Designing a minibinder against the strand and lysine-rich helix of a DPANN N-acetyltransferase domain

This site asks a binder to do two jobs at once. One part is the target's first strand, Leu4 to Lys7, whose backbone can pair with a strand from the binder, with Asn3 just before it and Trp53 nearby. The other is a helix, roughly Thr96 to Arg108, that carries Lys97, Lys100, Lys107 and Arg108 but also an acidic Glu101, with Ile105 adding a greasy patch. A binder has to supply strand pairing, hydrophobic cover and charges of the right sign, each in the right place.

The target is an N-acetyltransferase domain-containing protein from the DPANN group: MKNLILKKAEKKNFEKIAKIYADEFSKPPYNEPWTLEKAKYKISCFSKYCEIWEIVCEDMLVGFVVVNPNQFFPGTIAFGEEIAIKEEFQEKGIGTKVFKELFNIYKRRNFKWFTGIALTRAKALKLYKKIGFNIEKEEVLISKKLN

The starting minibinder has 63 residues: SFYKYKFNLKVNIKGKDYSFEVFQDDDGDFIVDIPTKSGDVYVIIDADDFDITDEEIEKILEN

Here is the predicted structure of the unmutated complex.
């Protein structure tokens, strides 16, 4: 594996990040009706209150991570809002290496937890368990359809 | 911490000397922390071989 670069996202790359976002979350298992314009809007919103990380390999933007350090009590819980890696770069260990470094980065900043929400049927759930995430049993996502 | 300082990587790029901290994680991967004007850039280098070129570092420093 060539070296991976992890750095804060630059504004000039937000449209590229938005393209990755739309492409990856329009596919199974998510099947969400993303357009580039909706993804650009979402990335712009994240940039105001989250930390967006670029993942670079061989001078190519191959993915991104969005971490919300303010989801709960600020400075304690780093909430992983999104991770996406381009399909052609998946299953090469990139996600594992990136998460391990992000854990270290936020630990050095005195965060106590790195948290997130994962689809139960997503392939990535096995990865999350392998890298040390615990599955919470005392909390559930609740919803009500509004129609 | 499962992350431990190992050595400083010293390079000369266009006549200027640089020294960057290198850390190693529990899997043996190396992490080079390169401070830039836009914030720190983290280079994750595979456990089997520490290999980063002056050209790669120069690109990081220039961008």
């Amino acid at each position: 594996m060539k070296n991976l670069i992890l750095k804060k996202a630059e504004k000039k790359n937000f449209e590229k990040i938005a393209k990755i976002y739309a492409d990856e979350f329009s596919k199974p298992p998510y099947n969400e009706p993303w357009t580039l314009e909706k993804a650009k809007y979402k990335i712009s919103c994240f940039s105001k209150y989250c930390e967006i990380w670029e993942i670079v390999c061989e001078d190519m933007l191959v993915g991104f991570v969005v971490v919300n350090p303010n989801q709960f009590f600020p400075g304690t819980i780093a909430f992983g809002e999104e991770i996406a890696i381009k399909e052609e770069f998946q299953e090469k260990g990139i996600g594992t290496k990136v998460f391990k470094e992000l854990f270290n980065i936020y630990k050095r900043r005195n965060f106590k937890w790195f948290t997130g929400i994962a689809l139960t049927r997503a392939k990535a759930l096995k990865l999350y368990k392998k890298i040390g995430f615990n599955i919470e049993k005392e909390e559930v996502l609740i919803s009500k359809k509004l129609n | 911490s499962f992350y431990k300082y190992k050595f400083n990587l010293k390079v000369n790029i266009k006549g200027k000397d640089y020294s960057f901290e290198v850390f190693q994680d529990d899997d043996g991967d190396f992490i080079v922390d390169i401070p830039t004007k836009s914030g720190d850039v983290y280079v994750i280098i595979d456990a089997d071989d520490f290999d980063i070129t002056d050209e790669e570092i120069e690109k990081i420093l220039e961008n």

Everything here is computed, not measured: both the structures and the verdicts on binding come from predicted complexes.

In the starting model, the binder's fourth strand runs along the target's first, with backbone hydrogen bonds from Tyr42 to Leu6 and from Ile44 to Leu4. Asp27, Asp29 and Asp46 face the helix lysines, and Lys59 pairs with the target's Asp59. Each trial below changes the best design so far.

The first trial is Phe2Val/Ile31Leu/Ile45Val. Phe2, in the N-terminal loop, has slight contact with the target's Asn104; Ile31, on strand 3, packs against Glu101; Ile45, on strand 4, packs against Asn3. Together the replacements are predicted to be harmful, so the starting design stays. Val2 loses its contact and Val45 only grazes Asn3, while Leu31 still covers Glu101. Lost side-chain bulk at 2 and 45 is a likely reason, though the trial cannot divide the blame.

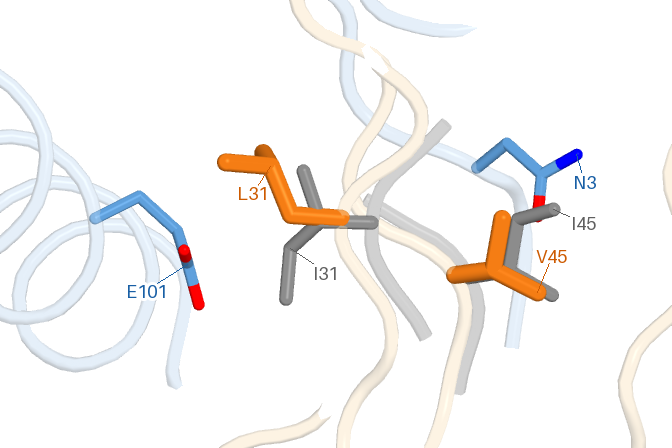
Close-up of Ile31Leu and Ile45Val, with the old side chains in gray, the new ones in orange and the target's Asn3 and Glu101 in blue. Only one of the repeated predictions is pictured each time, with dashes for its possible hydrogen bonds; some don't hold up in repeat predictions, and the text doesn't count them.

Next comes Tyr42Val/Ile60Arg. Besides its backbone bond to Leu6, Tyr42 lays its ring against Trp53, Glu101 and Ile105; Ile60, on the binder's helix, packs on Ile5. Computed binding goes down sharply, and the pair is dropped. Val42 keeps the backbone bond and Glu101 but loses Trp53 and Ile105. Arg60 gains a salt bridge with Asp59, yet sits near the like-charged Lys7. The missing aromatic ring probably matters, but Arg60 arrived with it.

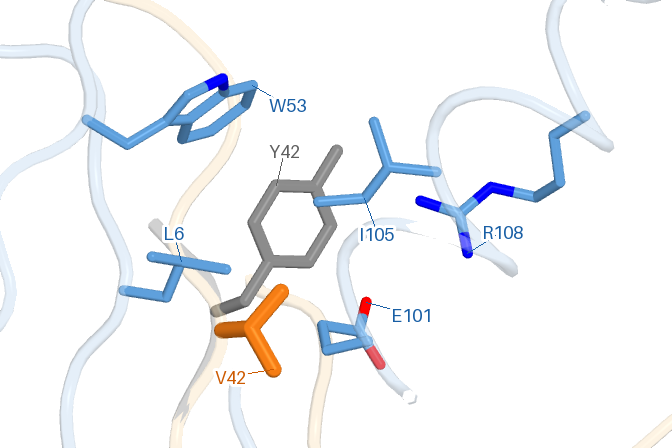
Close-up of Tyr42Val, with the target's Leu6, Trp53, Glu101, Ile105 and Arg108.

The third trial is Asp29Asn/Ile31Val/Asp46Thr. Asp29 and Asp46 both form salt bridges with Lys97, and Ile31 packs on Glu101. This combination is predicted to bind worse, so the starting design still stands. Asn29 merely brushes Lys97 and Val31 keeps its packing. Thr46 gains hydrogen bonds, from its side chain to the backbone of Met1 and Lys2 and from its own backbone to Asn3. Those gains may not repay the loss of two negative charges facing a lysine.

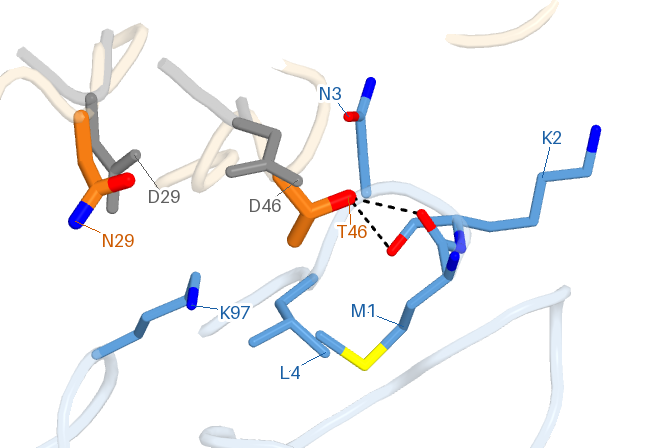
Close-up of Asp46Thr and Asp29Asn, with the target's Met1, Lys2, Asn3, Leu4 and Lys97.

Then a single replacement, Tyr3Glu. Tyr3, on strand 1, hydrogen-bonds to Glu101 and packs on Glu101 and Asn104. The change is predicted to be helpful, and it becomes the best design so far. Glu3 still packs on Asn104 and now forms a salt bridge with Arg108, although it also sits near the acidic Glu101. The attraction to Arg108 presumably outweighs that repulsion.

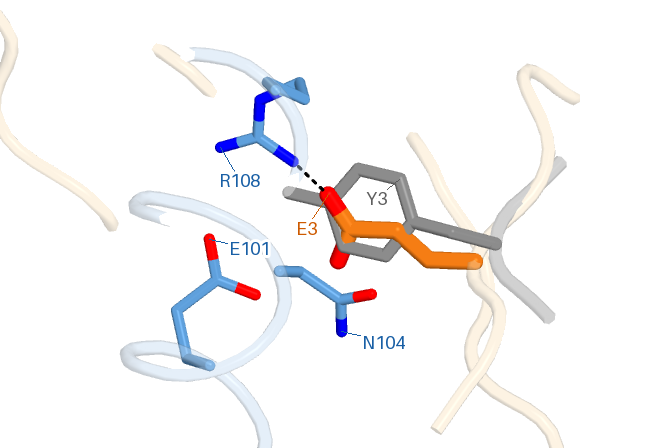
Close-up of Tyr3Glu, with the target's Glu101, Asn104 and Arg108.

On that background comes Tyr42Arg/Ile44Lys/Asp46Ser. Tyr42 holds the contacts described earlier; Ile44 pairs with Leu4 through its backbone and packs on Leu4, Lys97 and Glu101; Asp46 is now in light contact with Met1, Asn3 and Lys97. Computed binding falls a long way, and the Tyr3Glu design is kept. The model no longer settles on a trustworthy placement, so new contacts cannot be read. One plausible factor is that two positive side chains replace hydrophobic cover beside a helix already rich in lysine.

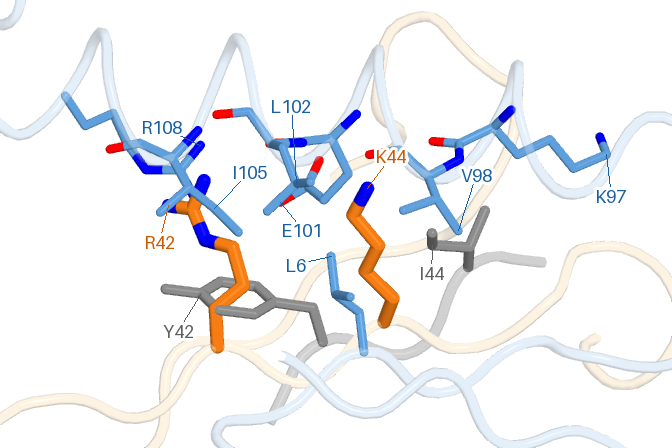
Close-up of Tyr42Arg and Ile44Lys, the variant laid onto the earlier design's pose, with the target's Leu6, Lys97, Val98, Glu101, Leu102, Ile105 and Arg108.

The next trial, Ile45Val/Glu56Asp, shortens two side chains near Asn3: Ile45 packs on it, and Glu56, on the helix, touches it lightly. The pair is predicted to be harmful and is not carried forward. Val45 still packs on Asn3, and Val43 picks up Ile5, but Asp56 has no steady contact. Reduced reach is a reasonable guess, with the two shares unknown.

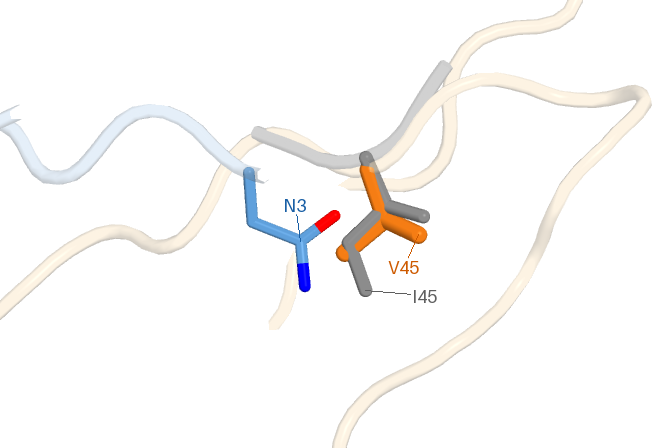
Close-up of Ile45Val, with the target's Asn3.

Asn8Asp/Asp33Glu/Asp51Asn follows. Asn8 and Asp33 have no steady contact with the target, while Asp51, in a loop, hydrogen-bonds to Asn3 through its backbone. Computed binding goes up, and all three replacements join the best design so far. Yet the listed contacts are the same: residues 8 and 33 still touch nothing, and Asn51 keeps the backbone bond, which does not depend on its side chain. The interface does not explain the gain.

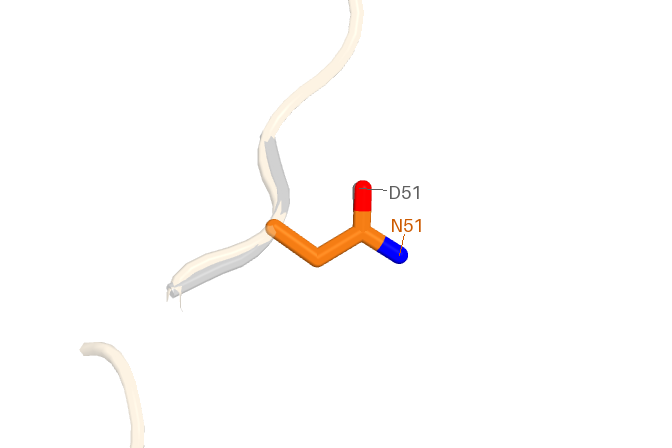
Close-up of Asp51Asn, with no target residue close enough to be drawn.

Ala47Ser is tried next, at a loop position that has no steady contact with the target. It is predicted to be harmless, with binding about level, and the best design so far is left unchanged. Ser47 reaches nothing either. Elsewhere, the backbone of Glu3 gains a hydrogen bond to Asn104 while the side chain of Asp46 loses one to the backbone of Met1, a mixed picture that fits a flat result.

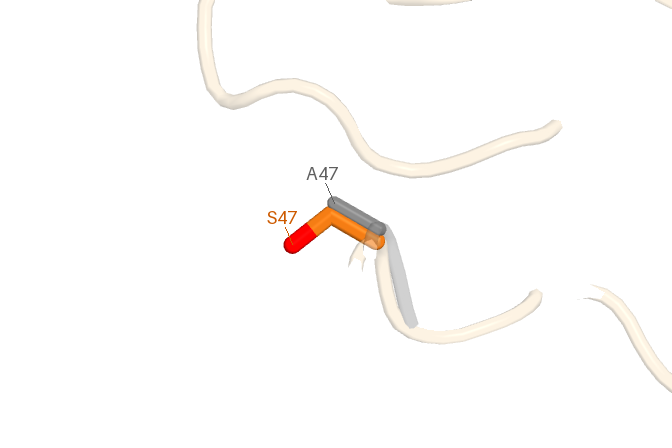
Close-up of Ala47Ser, with no target residue close enough to be drawn.

Asp25Asn/Asp49Gly also changes two positions without steady target contacts, one on strand 2 and one in a loop. The pair is predicted to bind better and is carried forward. Asn25 now grazes Lys100, Gly49 touches nothing, and Asp46 loses its bond to the Met1 backbone. Nothing in these contacts accounts for the improvement.

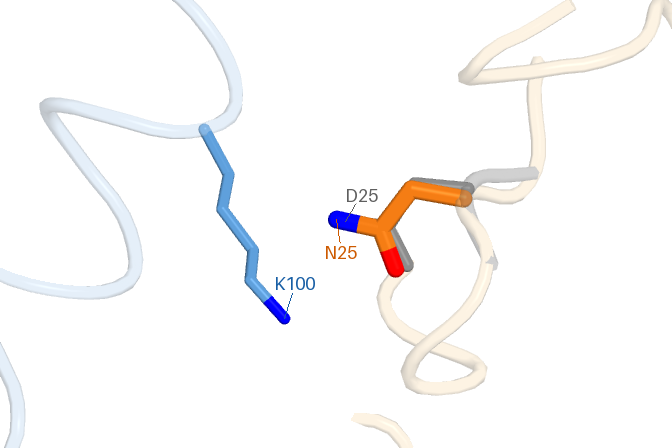
Close-up of Asp25Asn, with the target's Lys100.

Ile44Val tests one position alone. Ile44 bonds to Leu4 through its backbone and packs on Leu4 and Lys97. For so small a change the effect is large: computed binding drops steeply, and Ile44 stays. Val44 keeps the backbone bond and Lys97 but no longer packs on Leu4, and Glu3 loses its hydrogen bond to Asn104. The shorter side chain probably leaves Leu4 poorly covered.

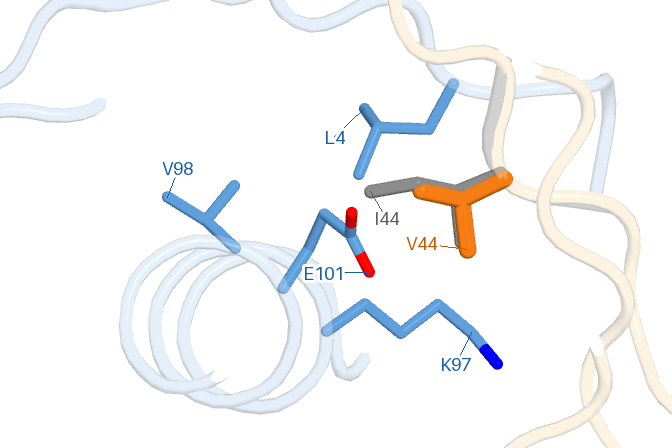
Close-up of Ile44Val, with the target's Leu4, Lys97, Val98 and Glu101.

Now Ser1Arg/Phe23Arg/Lys59Phe. Ser1 has no steady contact, Phe23 on strand 2 brushes Arg108, and the binder's Lys59 forms a salt bridge with the target's Asp59. The trio is predicted to bind far worse and is set aside. Arg1 touches nothing. Arg23 gains a salt bridge with Glu101 and packs on Asn104 but lies near Arg108, while Phe59 only skims Asp59. Glu3 also loses its hold on Asn104. Losing the Lys59 charge pair may contribute, but the trial cannot isolate it.

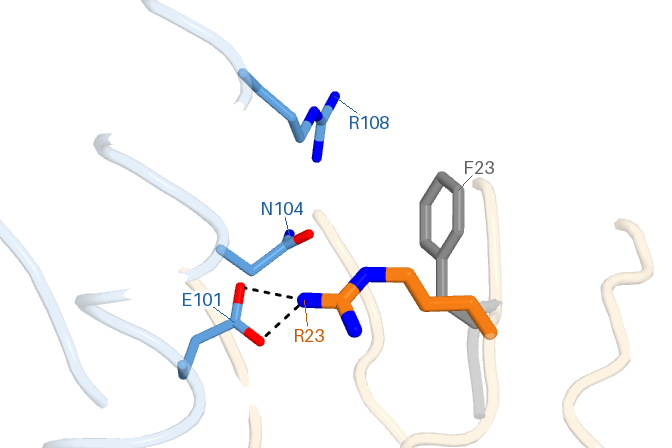
Close-up of Phe23Arg, with the target's Glu101, Asn104 and Arg108.

Ser1Gly/Val41Tyr/Lys59Glu comes next. Val41, on strand 4, packs on Lys7; Ser1 and Lys59 are as before. Computed binding again goes down heavily, and the best design so far holds. The whole binder shifts: Tyr41 packs on Trp53, Tyr42 gives up Trp53 for Ile5 and Lys7, and the backbone bond to Leu6 passes from Tyr42 to Val43. Glu59 makes no steady contact. A side chain larger than valine at 41 may be what disturbs the strand, but Lys59Glu also removes a charge pair.

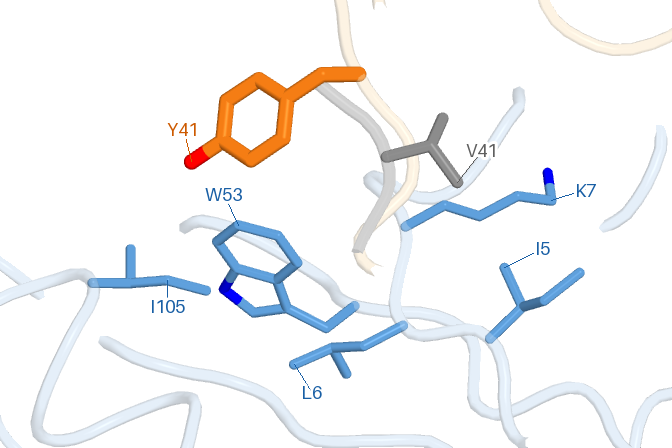
Close-up of Val41Tyr, with the target's Ile5, Leu6, Lys7, Trp53 and Ile105.

The trial after that is Phe2Asn/Tyr42Glu/Asp46Gly. In the current design Phe2 packs on Phe103, Asn104 and Lys107, Tyr42 holds Leu6, Trp53, Glu101 and Ile105, and Asp46 has its salt bridge with Lys97. The result is predicted to be strongly harmful, and none of it is kept. Asn2 touches nothing and Gly46 barely meets Asn3. Glu42 keeps the backbone bond and gains a salt bridge with Arg108, but it loses Trp53 and sits near Glu101. The likeliest common thread is lost hydrophobic and charged contact, spread over three positions.

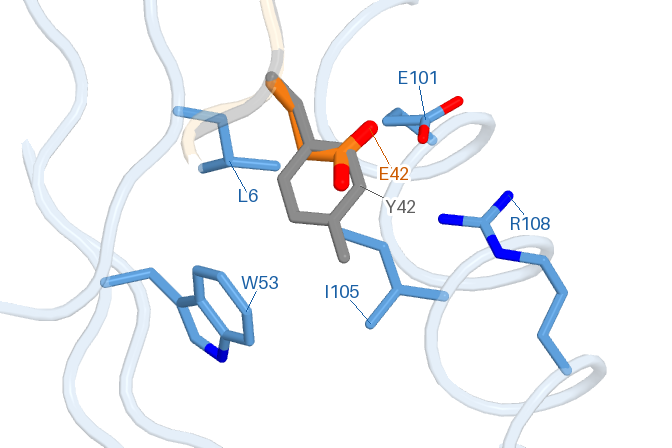
Close-up of Tyr42Glu, with the target's Leu6, Trp53, Glu101, Ile105 and Arg108.

Val41Gln returns to position 41 by itself, where valine packs on Lys7. It is predicted to bind far worse, so Val41 remains. Gln41 only grazes Leu6 and Lys7, and the binder shifts much as it did with Tyr41: Val43 takes over the backbone bond to Leu6, and Tyr42 leaves Trp53 and Glu101 for Ile5 and Lys7. This suggests that position 41 tolerates little beyond a compact, greasy side chain.

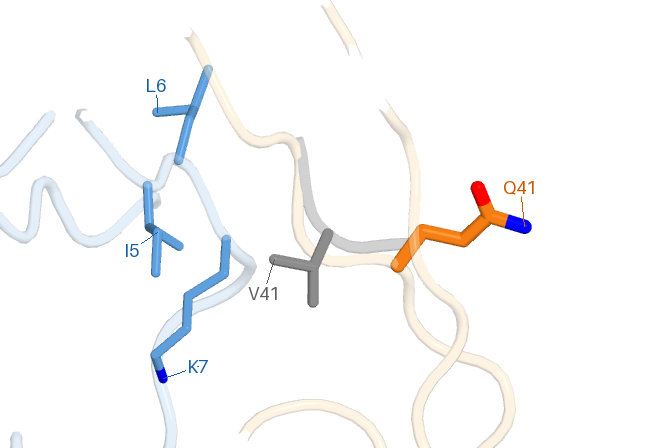
Close-up of Val41Gln, with the target's Ile5, Leu6 and Lys7.

At the C-terminal end, Asn63His replaces a residue in light contact with Lys7 and Glu10. Computed binding stays about where it was, and the replacement is not adopted. His63 does form hydrogen bonds to both target residues, so the contacts alone do not show why there is no gain.

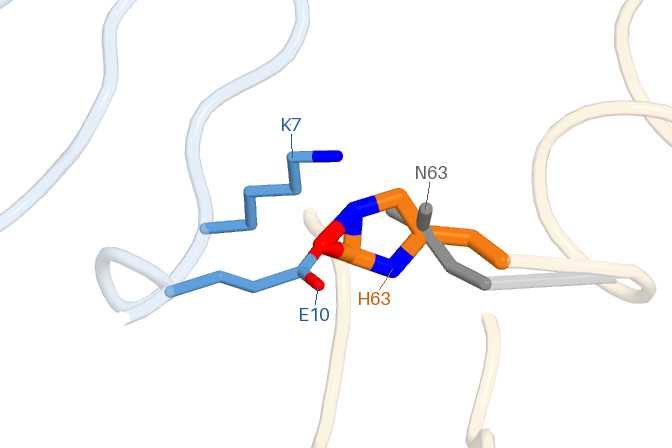
Close-up of Asn63His, with the target's Lys7 and Glu10.

Glu56Gly/Asn63Tyr pairs that same end position with Glu56, which now hydrogen-bonds to Asn3. The two together are predicted to be harmful, and the best design so far is unchanged. Gly56 has no side chain to reach Asn3, while Tyr63 packs on Lys7. The lost hydrogen bond is a plausible cause, though Asn63Tyr is not ruled out.

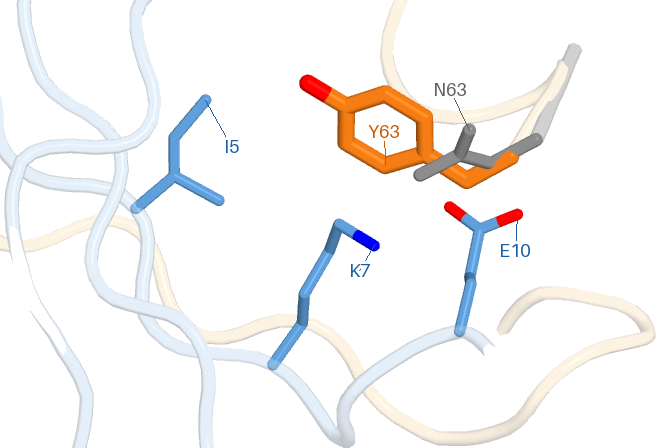
Close-up of Asn63Tyr, with the target's Ile5, Lys7 and Glu10.

The overall best is therefore the design that carries Tyr3Glu, Asn8Asp/Asp33Glu/Asp51Asn and Asp25Asn/Asp49Gly, and it is predicted to bind far better than the start: SFEKYKFDLKVNIKGKDYSFEVFQNDDGDFIVEIPTKSGDVYVIIDADGFNITDEEIEKILEN

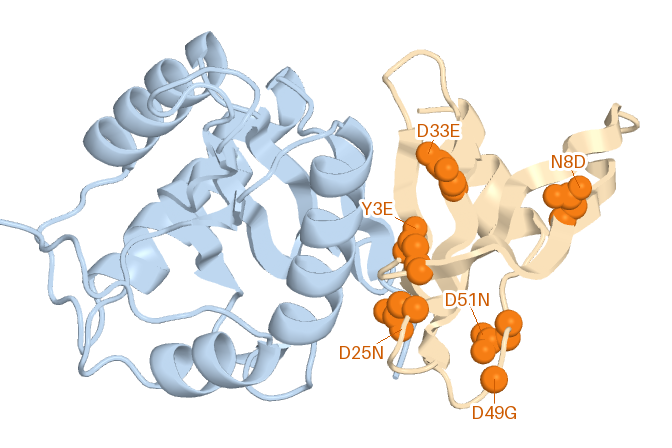
The whole final complex, with the target in pale blue, the binder in pale orange and the side chains that differ from the start as orange spheres.

What does this target want from a binder? The predictions favor a strand laid along Leu4 to Lys7 with well-fitted side chains. Position 44 wants isoleucine, since valine alone costs a great deal. Position 41 wants valine, since glutamine alone shifts the binder. Position 42 appears to want tyrosine against Trp53 and Ile105: valine, arginine and glutamate all coincide with large losses, though always alongside other replacements. Isoleucine at 45 and phenylalanine at 2 look worth keeping, with the same caution.

Charge should follow the target's local pattern. An acid at position 3 is the clearest case, because Tyr3Glu was tried alone and meets Arg108. Acids at 27, 29 and 46 suit Lys97 and Lys100, Lys59 suits the target's Asp59, and Glu56 suits Asn3, but none of these was isolated. The things to avoid are bulk or polarity at 41, trimming at 44, and, more tentatively, positive side chains at 42 and 44. Finally, the replacements at 8, 33 and 51, and at 25 and 49, came with predicted gains that the contacts do not explain, so they are better treated as observations than as rules.